# Designing an antibody Fv against a Lelliottia GFA family protein

This site asks one antibody to handle both greasy and charged surface. The target, a GFA family protein from Lelliottia (possibly a single domain of it), presents an N-terminus with an acid between two hydrophobic residues, a neighbouring loop and strand, and a separate acidic patch. All structures and binding outcomes here come from a model, and none is an experimental measurement.

Target sequence: MDLKLSGGCLCGFIRFTAINPVSTHSCSCDICQKHSGCQTAVWLEFHSADVEWTGEGGTPSLYRSSKTSSRAFCVRCGSSLGAIDDAPVTALLSGVFDHNEAVIFSPHAHSFEDMKPDWWRKIMPDTAG

Starting Fv: VH: EVQLQQSGTVLARPGASVKMSCEASGYTSTISVFHWVKQRPGQGLEWIGAIFPDSGETSYIQKFKGKAKLTAVTSTTSVYMELSSLTNEDSAVYYCTLRVFLSNRDYWGQGTLVTVSA VL: EIVLTQSPVTLSVTPGDSVSLSCRASRDIRAKLHWFQQTSHESPRLLIKYASESLSGIPSRFSGSGSGTDFTLSINSVETEDFGMYFCQQRRNDLYTFGGGTKLEIK

Numbering runs sequentially along each chain. Antibody residues are marked VH or VL, and unmarked residues belong to the target. Each mutant is compared with the parent, the best design up to that point.

## 1. VH Phe101 and VL Arg91

Changing VH phenylalanine 101 to tryptophan and VL arginine 91 to histidine greatly reduces predicted binding. In the parent, VH Phe101 in CDR-H3 rests on Leu3 and Asn20, while VL Arg91 in CDR-L3 only grazes Asp2. The model cannot place the mutant reliably, so neither substitution can be singled out.

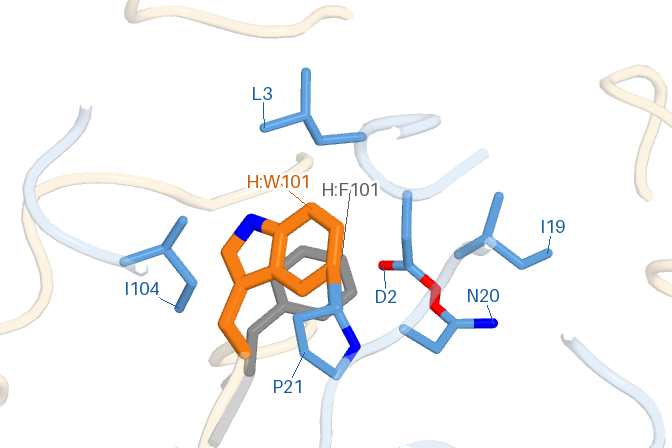
VH phenylalanine 101 to tryptophan near Leu3 and Asn20, with the old side chain gray, the new one orange and target residues blue. In every panel, a dashed line is a polar contact in that particular model; the text counts only contacts that most of the models share.

## 2. VH Phe101 and VL Tyr50

With VH phenylalanine 101 to tyrosine and VL tyrosine 50 to arginine, the Fv is far less likely to bind, by the model. VL Tyr50 in CDR-L2 normally lies against His47, Ala49 and Asp50 and hydrogen-bonds to Asp50. Arginine could in principle pair with that acid, but no dependable complex emerges to show what either substitution does.

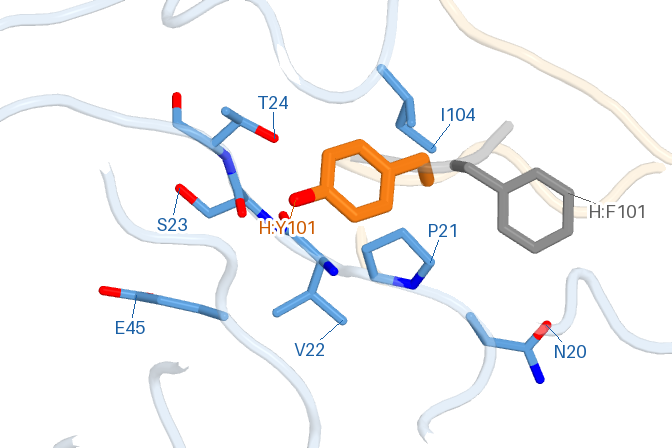
VH phenylalanine 101 to tyrosine near Asn20 and Pro21, with the mutant overlaid on the parent's pose.

## 3. VH Phe52

VH phenylalanine 52 to isoleucine reduces predicted binding. The CDR-H2 ring spans Met1, Asp2 and Leu3, whereas isoleucine reaches only Met1. VH His35 also loses its hydrogen bond to the Met1 backbone, although VH Arg99 gains a salt bridge to Asp2. A broad, flat side chain probably covers this terminus better than a branched one.

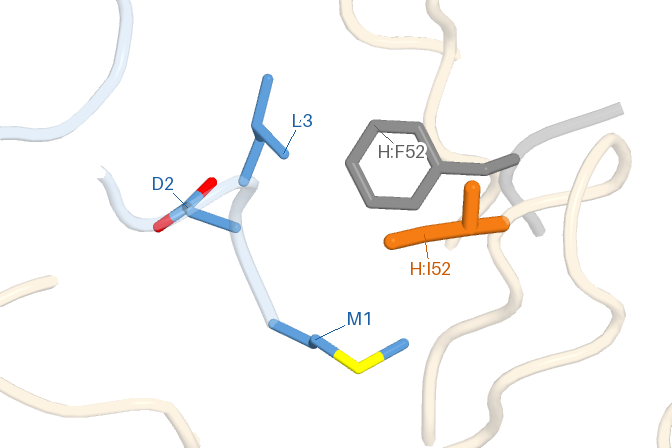
VH phenylalanine 52 to isoleucine beside Met1, Asp2 and Leu3.

## 4. VH Val33

Predicted binding falls sharply with VH valine 33 to tyrosine. The small CDR-H1 valine sits against Met1, and the mutant has no trustworthy binding geometry. The much larger ring may crowd the space that receives the target's N-terminus.

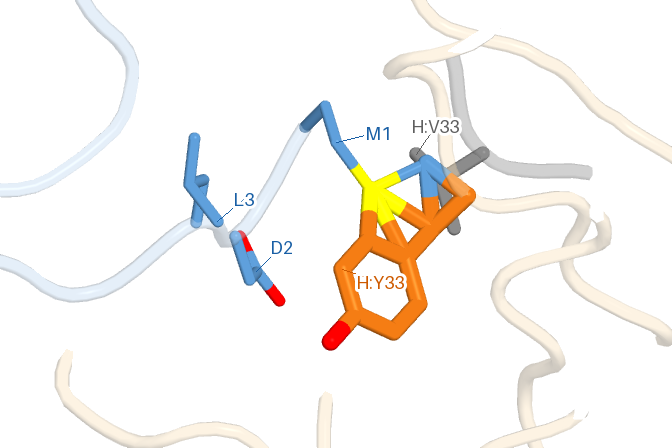
VH valine 33 to tyrosine beside Met1, Asp2 and Leu3.

## 5. VL Ala31

VL alanine 31 to valine improves predicted binding. This CDR-L1 position goes from no stable contact to a light touch on Ala49. Elsewhere, VH Leu102 gains contact with Thr24, while VL Arg30 and VL Lys32 lose packing against Glu52 and Asp50, respectively. These small shifts do not clearly explain the gain. The mutant becomes the parent.

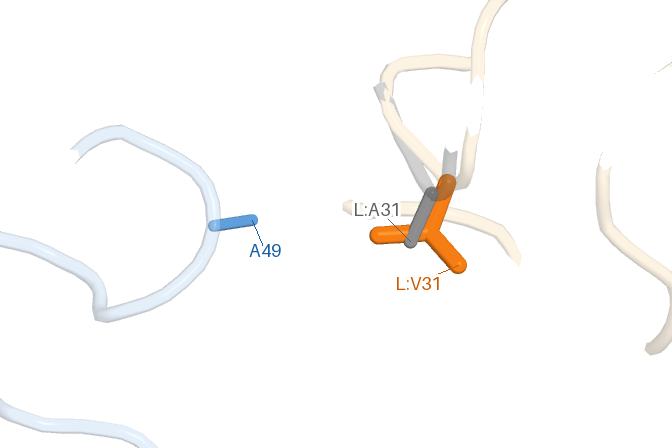
VL alanine 31 to valine near Ala49.

## 6. VH Asn104

Predicted binding is essentially unchanged by VH asparagine 104 to tyrosine. The CDR-H3 asparagine only brushes Val22, whereas tyrosine settles against it, and VL Arg30 regains its packing on Glu52. The position seems to have room for a ring without benefiting from one, and the parent is kept.

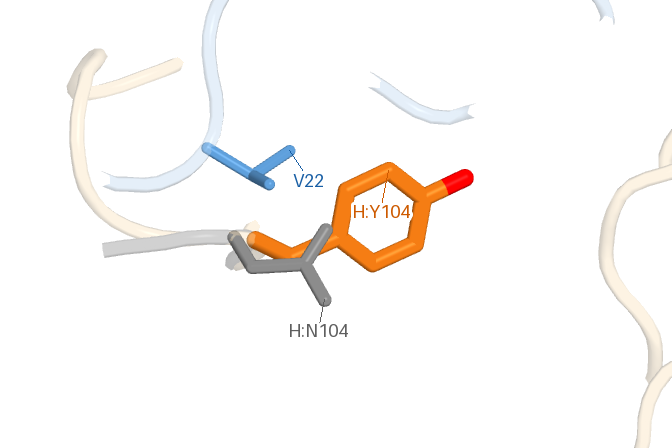
VH asparagine 104 to tyrosine beside Val22.

## 7. VH Thr30 and VH Asp106

Together, VH threonine 30 to proline and VH aspartate 106 to glutamate make the Fv more likely to bind, by the model. Proline gives CDR-H1 a nonpolar contact with the helix residue Val103 that threonine lacked, and it may stiffen the loop. Neither acid at VH position 106, in CDR-H3, touches the target consistently. Proline offers the more visible explanation, but the pair is not tested separately. Both substitutions pass into the new parent.

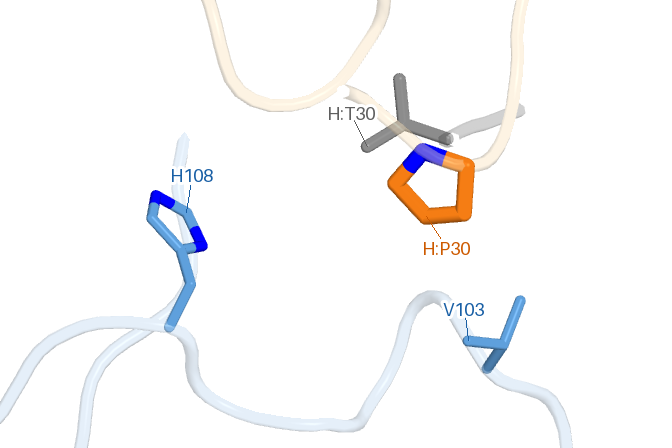
VH threonine 30 to proline near Val103 and His108.

## 8. VH Phe101 and VL Tyr96

Combining VH phenylalanine 101 to tyrosine with VL tyrosine 96 to glutamine strongly reduces predicted binding. VH Tyr101 keeps the old packing and adds hydrogen bonds to Asn20 and the Leu3 backbone. In CDR-L3, VL Gln96 still hydrogen-bonds to Asp2 but no longer lies against it, and the bond from VH His35 to Met1 disappears. Extra hydrogen bonds need not pay off, since polar groups must shed water to form them.

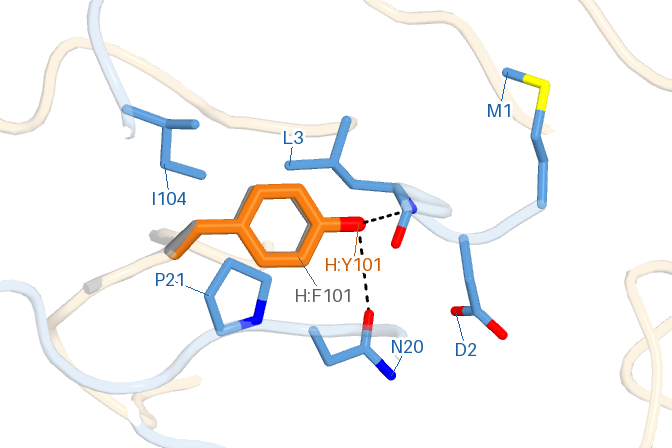
VH phenylalanine 101 to tyrosine near Asp2, Leu3 and Asn20.

## 9. VH Phe101 and VL Tyr96

VH phenylalanine 101 to tyrosine, paired with VL tyrosine 96 to phenylalanine, also leaves predicted binding far below the parent's. VH Tyr101 again bonds to the Leu3 backbone. VL Phe96 retains the packing on Asp2 but has no hydroxyl to bond with it, the reverse of glutamine. Asp2 may need both interactions, although the shared VH Tyr101 could account for either result.

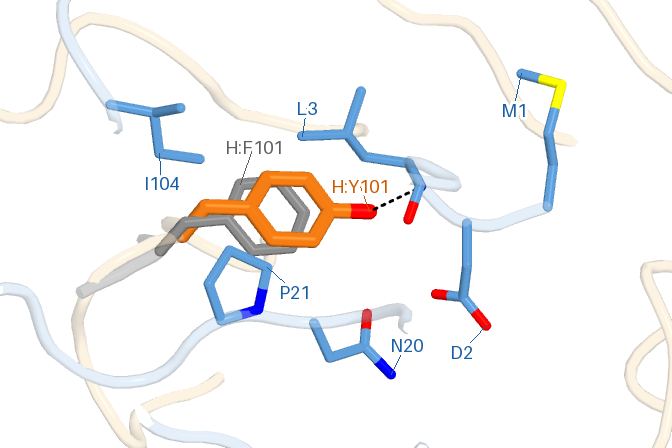
VH phenylalanine 101 to tyrosine among Met1, Asp2, Leu3 and Asn20.

## 10. VH His35 and VH Phe52

The mutant carrying VH histidine 35 to tyrosine and VH phenylalanine 52 to leucine is less likely to bind, by the model. VH Tyr35 preserves the CDR-H1 hydrogen bond to the Met1 backbone. VH Leu52, like isoleucine earlier, touches Met1 but misses Leu3. That repeated loss suggests the ring's reach matters, though VH Tyr35 may contribute too.

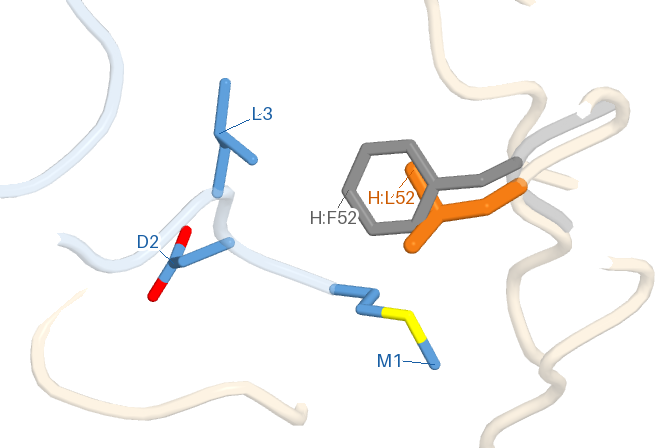
VH phenylalanine 52 to leucine beside Met1, Asp2 and Leu3.

## 11. VL Lys32 and VL Arg92

VL lysine 32 to tryptophan plus VL arginine 92 to histidine causes a large drop in predicted binding. VL Trp32 trades a salt bridge with Asp50 and a bond to the Ala49 backbone for a hydrogen bond to Asp50. VL His92 abandons the salt bridge with Glu52. Removing these positive charges from CDR-L1 and CDR-L3 probably leaves the acidic patch poorly matched.

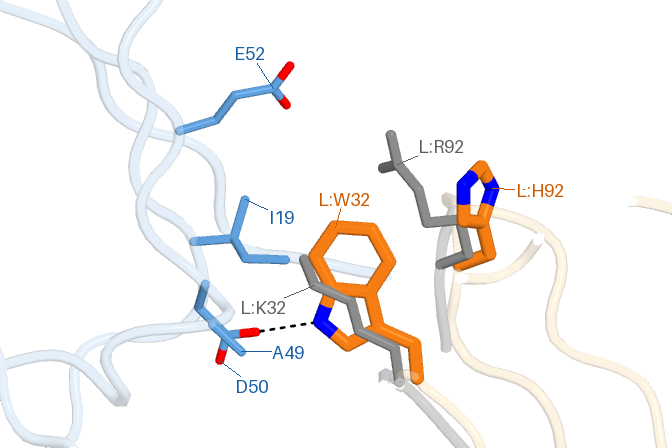
VL lysine 32 to tryptophan and VL arginine 92 to histidine near Ala49, Asp50 and Glu52.

## 12. VH Leu102

Predicted binding is reduced by VH leucine 102 to histidine. This CDR-H3 leucine nestles among Pro21, Ser23, Thr24 and Ile104, and its backbone hydrogen-bonds to that of Pro21. Histidine gives up all of this and touches His108 instead. A flat, polar ring appears to suit the recess less well than an aliphatic side chain.

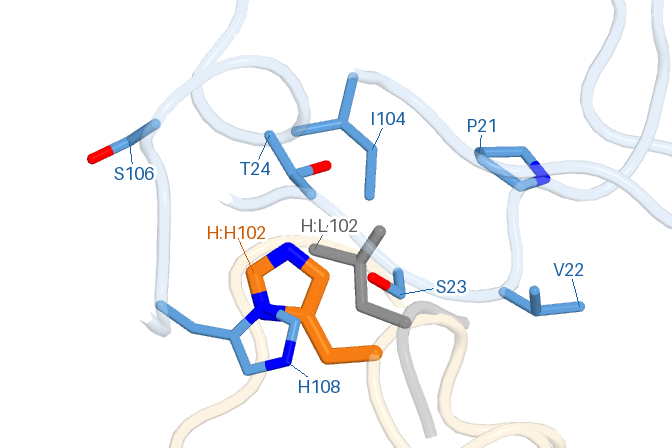
VH leucine 102 to histidine near Pro21, Ser23, Thr24, Ile104 and His108.

## 13. VL Tyr96

VL tyrosine 96 to arginine makes the Fv much less likely to bind, by the model. Despite its complementary charge, arginine forms no lasting contact with Asp2 or any other target residue, and VH His35 lets go of Met1. This lone substitution supports the idea that tyrosine's ring and hydroxyl fit here better than a flexible cation.

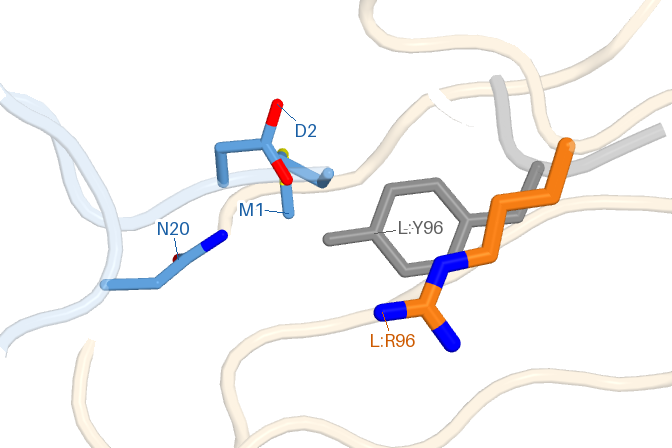
VL tyrosine 96 to arginine near Met1, Asp2 and Asn20.

## 14. VH Pro30 and VL Tyr96

Predicted binding is greatly reduced with VH proline 30 to glycine and VL tyrosine 96 to glutamate. Glycine forfeits the Val103 contact, while glutamate puts a negative charge beside Asp2 where tyrosine offered a hydrogen bond. VH His35 and VL Asp94 both lose their bonds to the Met1 backbone. Repulsion and a looser CDR-H1 are both plausible causes.

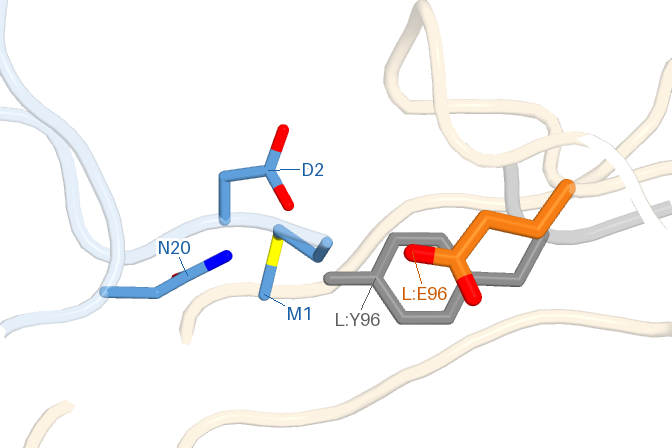
VL tyrosine 96 to glutamate near Met1, Asp2 and Asn20.

## 15. VL Tyr50

On its own, VL tyrosine 50 to histidine sharply reduces predicted binding. The smaller ring still meets His47 but loses Ala49 and Asp50, including the hydrogen bond. VL Asp94 also loses its backbone bond to Met1, and new polar contacts from VH Arg99 to Asp2 and Asn20 do not compensate. Tyrosine's length and hydroxyl seem necessary to span this patch.

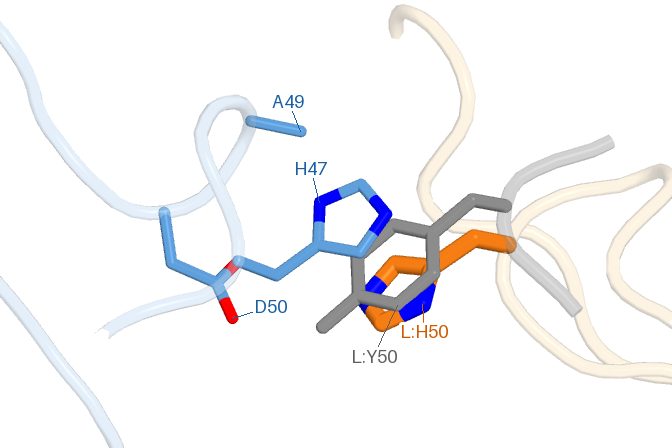
VL tyrosine 50 to histidine beside His47, Ala49 and Asp50.

## 16. VL Glu53 and VL Asp94

With VL glutamate 53 to proline and VL aspartate 94 to glutamate, the model rates binding as far less likely. Proline removes CDR-L2 packing and a hydrogen bond at His47. In CDR-L3, VL Glu94 keeps its hold on Met1 and avoids the close like-charge approach to Asp2, but loses the bond to the Asp2 backbone. Either substitution could be responsible.

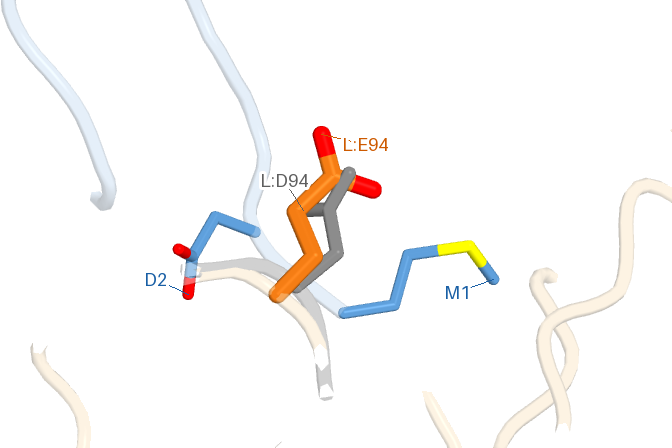
VL aspartate 94 to glutamate beside Met1 and Asp2.

## 17. VL Tyr50 and VL Asp94

VL tyrosine 50 to leucine with VL aspartate 94 to tryptophan brings a steep fall in predicted binding. Leucine cannot offer Asp50 a side-chain hydrogen bond, and tryptophan adds bulk where aspartate meets Met1 and Asp2. The model finds no convincing placement, so these explanations remain conjecture.

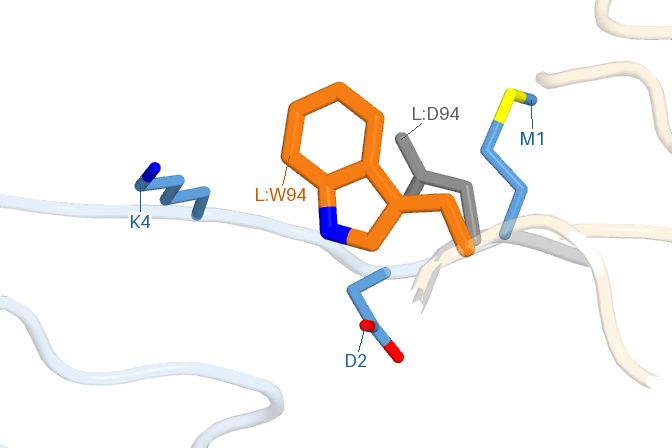
VL aspartate 94 to tryptophan near Met1, Asp2 and Lys4, with the mutant overlaid on the parent's pose.

## The best design

Mutant 7 is the best overall, carrying VL alanine 31 to valine, VH threonine 30 to proline and VH aspartate 106 to glutamate. Its predicted binding is greatly improved over the starting Fv, and the modelled interface is moderately confident.

Final Fv: VH: EVQLQQSGTVLARPGASVKMSCEASGYTSPISVFHWVKQRPGQGLEWIGAIFPDSGETSYIQKFKGKAKLTAVTSTTSVYMELSSLTNEDSAVYYCTLRVFLSNREYWGQGTLVTVSA VL: EIVLTQSPVTLSVTPGDSVSLSCRASRDIRVKLHWFQQTSHESPRLLIKYASESLSGIPSRFSGSGSGTDFTLSINSVETEDFGMYFCQQRRNDLYTFGGGTKLEIK

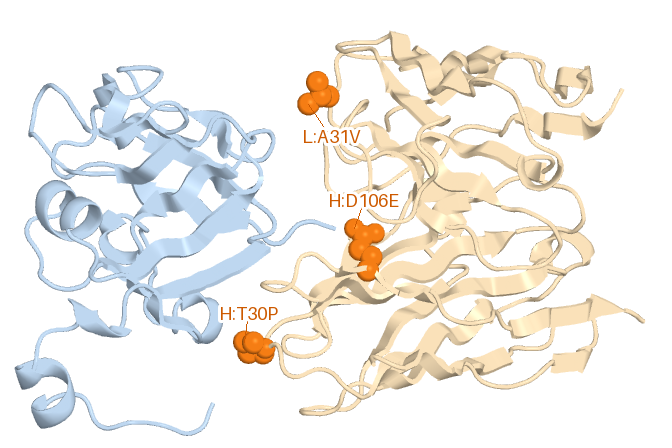
The final complex, with the target pale blue, the Fv pale orange and side chains that differ from the start as orange spheres.

## What this target wants

At the N-terminus, the predictions favor an aromatic VH Phe52 across Met1 and Leu3, a small VH Val33, and VL Tyr96 offering Asp2 both ring and hydroxyl. VH His35 and VL Asp94 hold the terminal backbone. Nearby, they favor aliphatic VH Leu102 between Pro21 and Ile104. VH Phe101 is worth keeping, although it is never changed alone.

At the acidic patch, the predictions favor VL Tyr50 across His47, Ala49 and Asp50. The best design also retains cationic VL Arg30, VL Lys32 and VL Arg92 facing the acids, and VL Glu53 on His47.

The predicted gains come from modest changes at the rim: VL Val31, and VH Pro30 together with VH Glu106. The predictions argue against bulk at VH position 33, stripping positive charge from the acidic patch, and trading a well-seated ring for a smaller or charged side chain, even one whose charge looks complementary.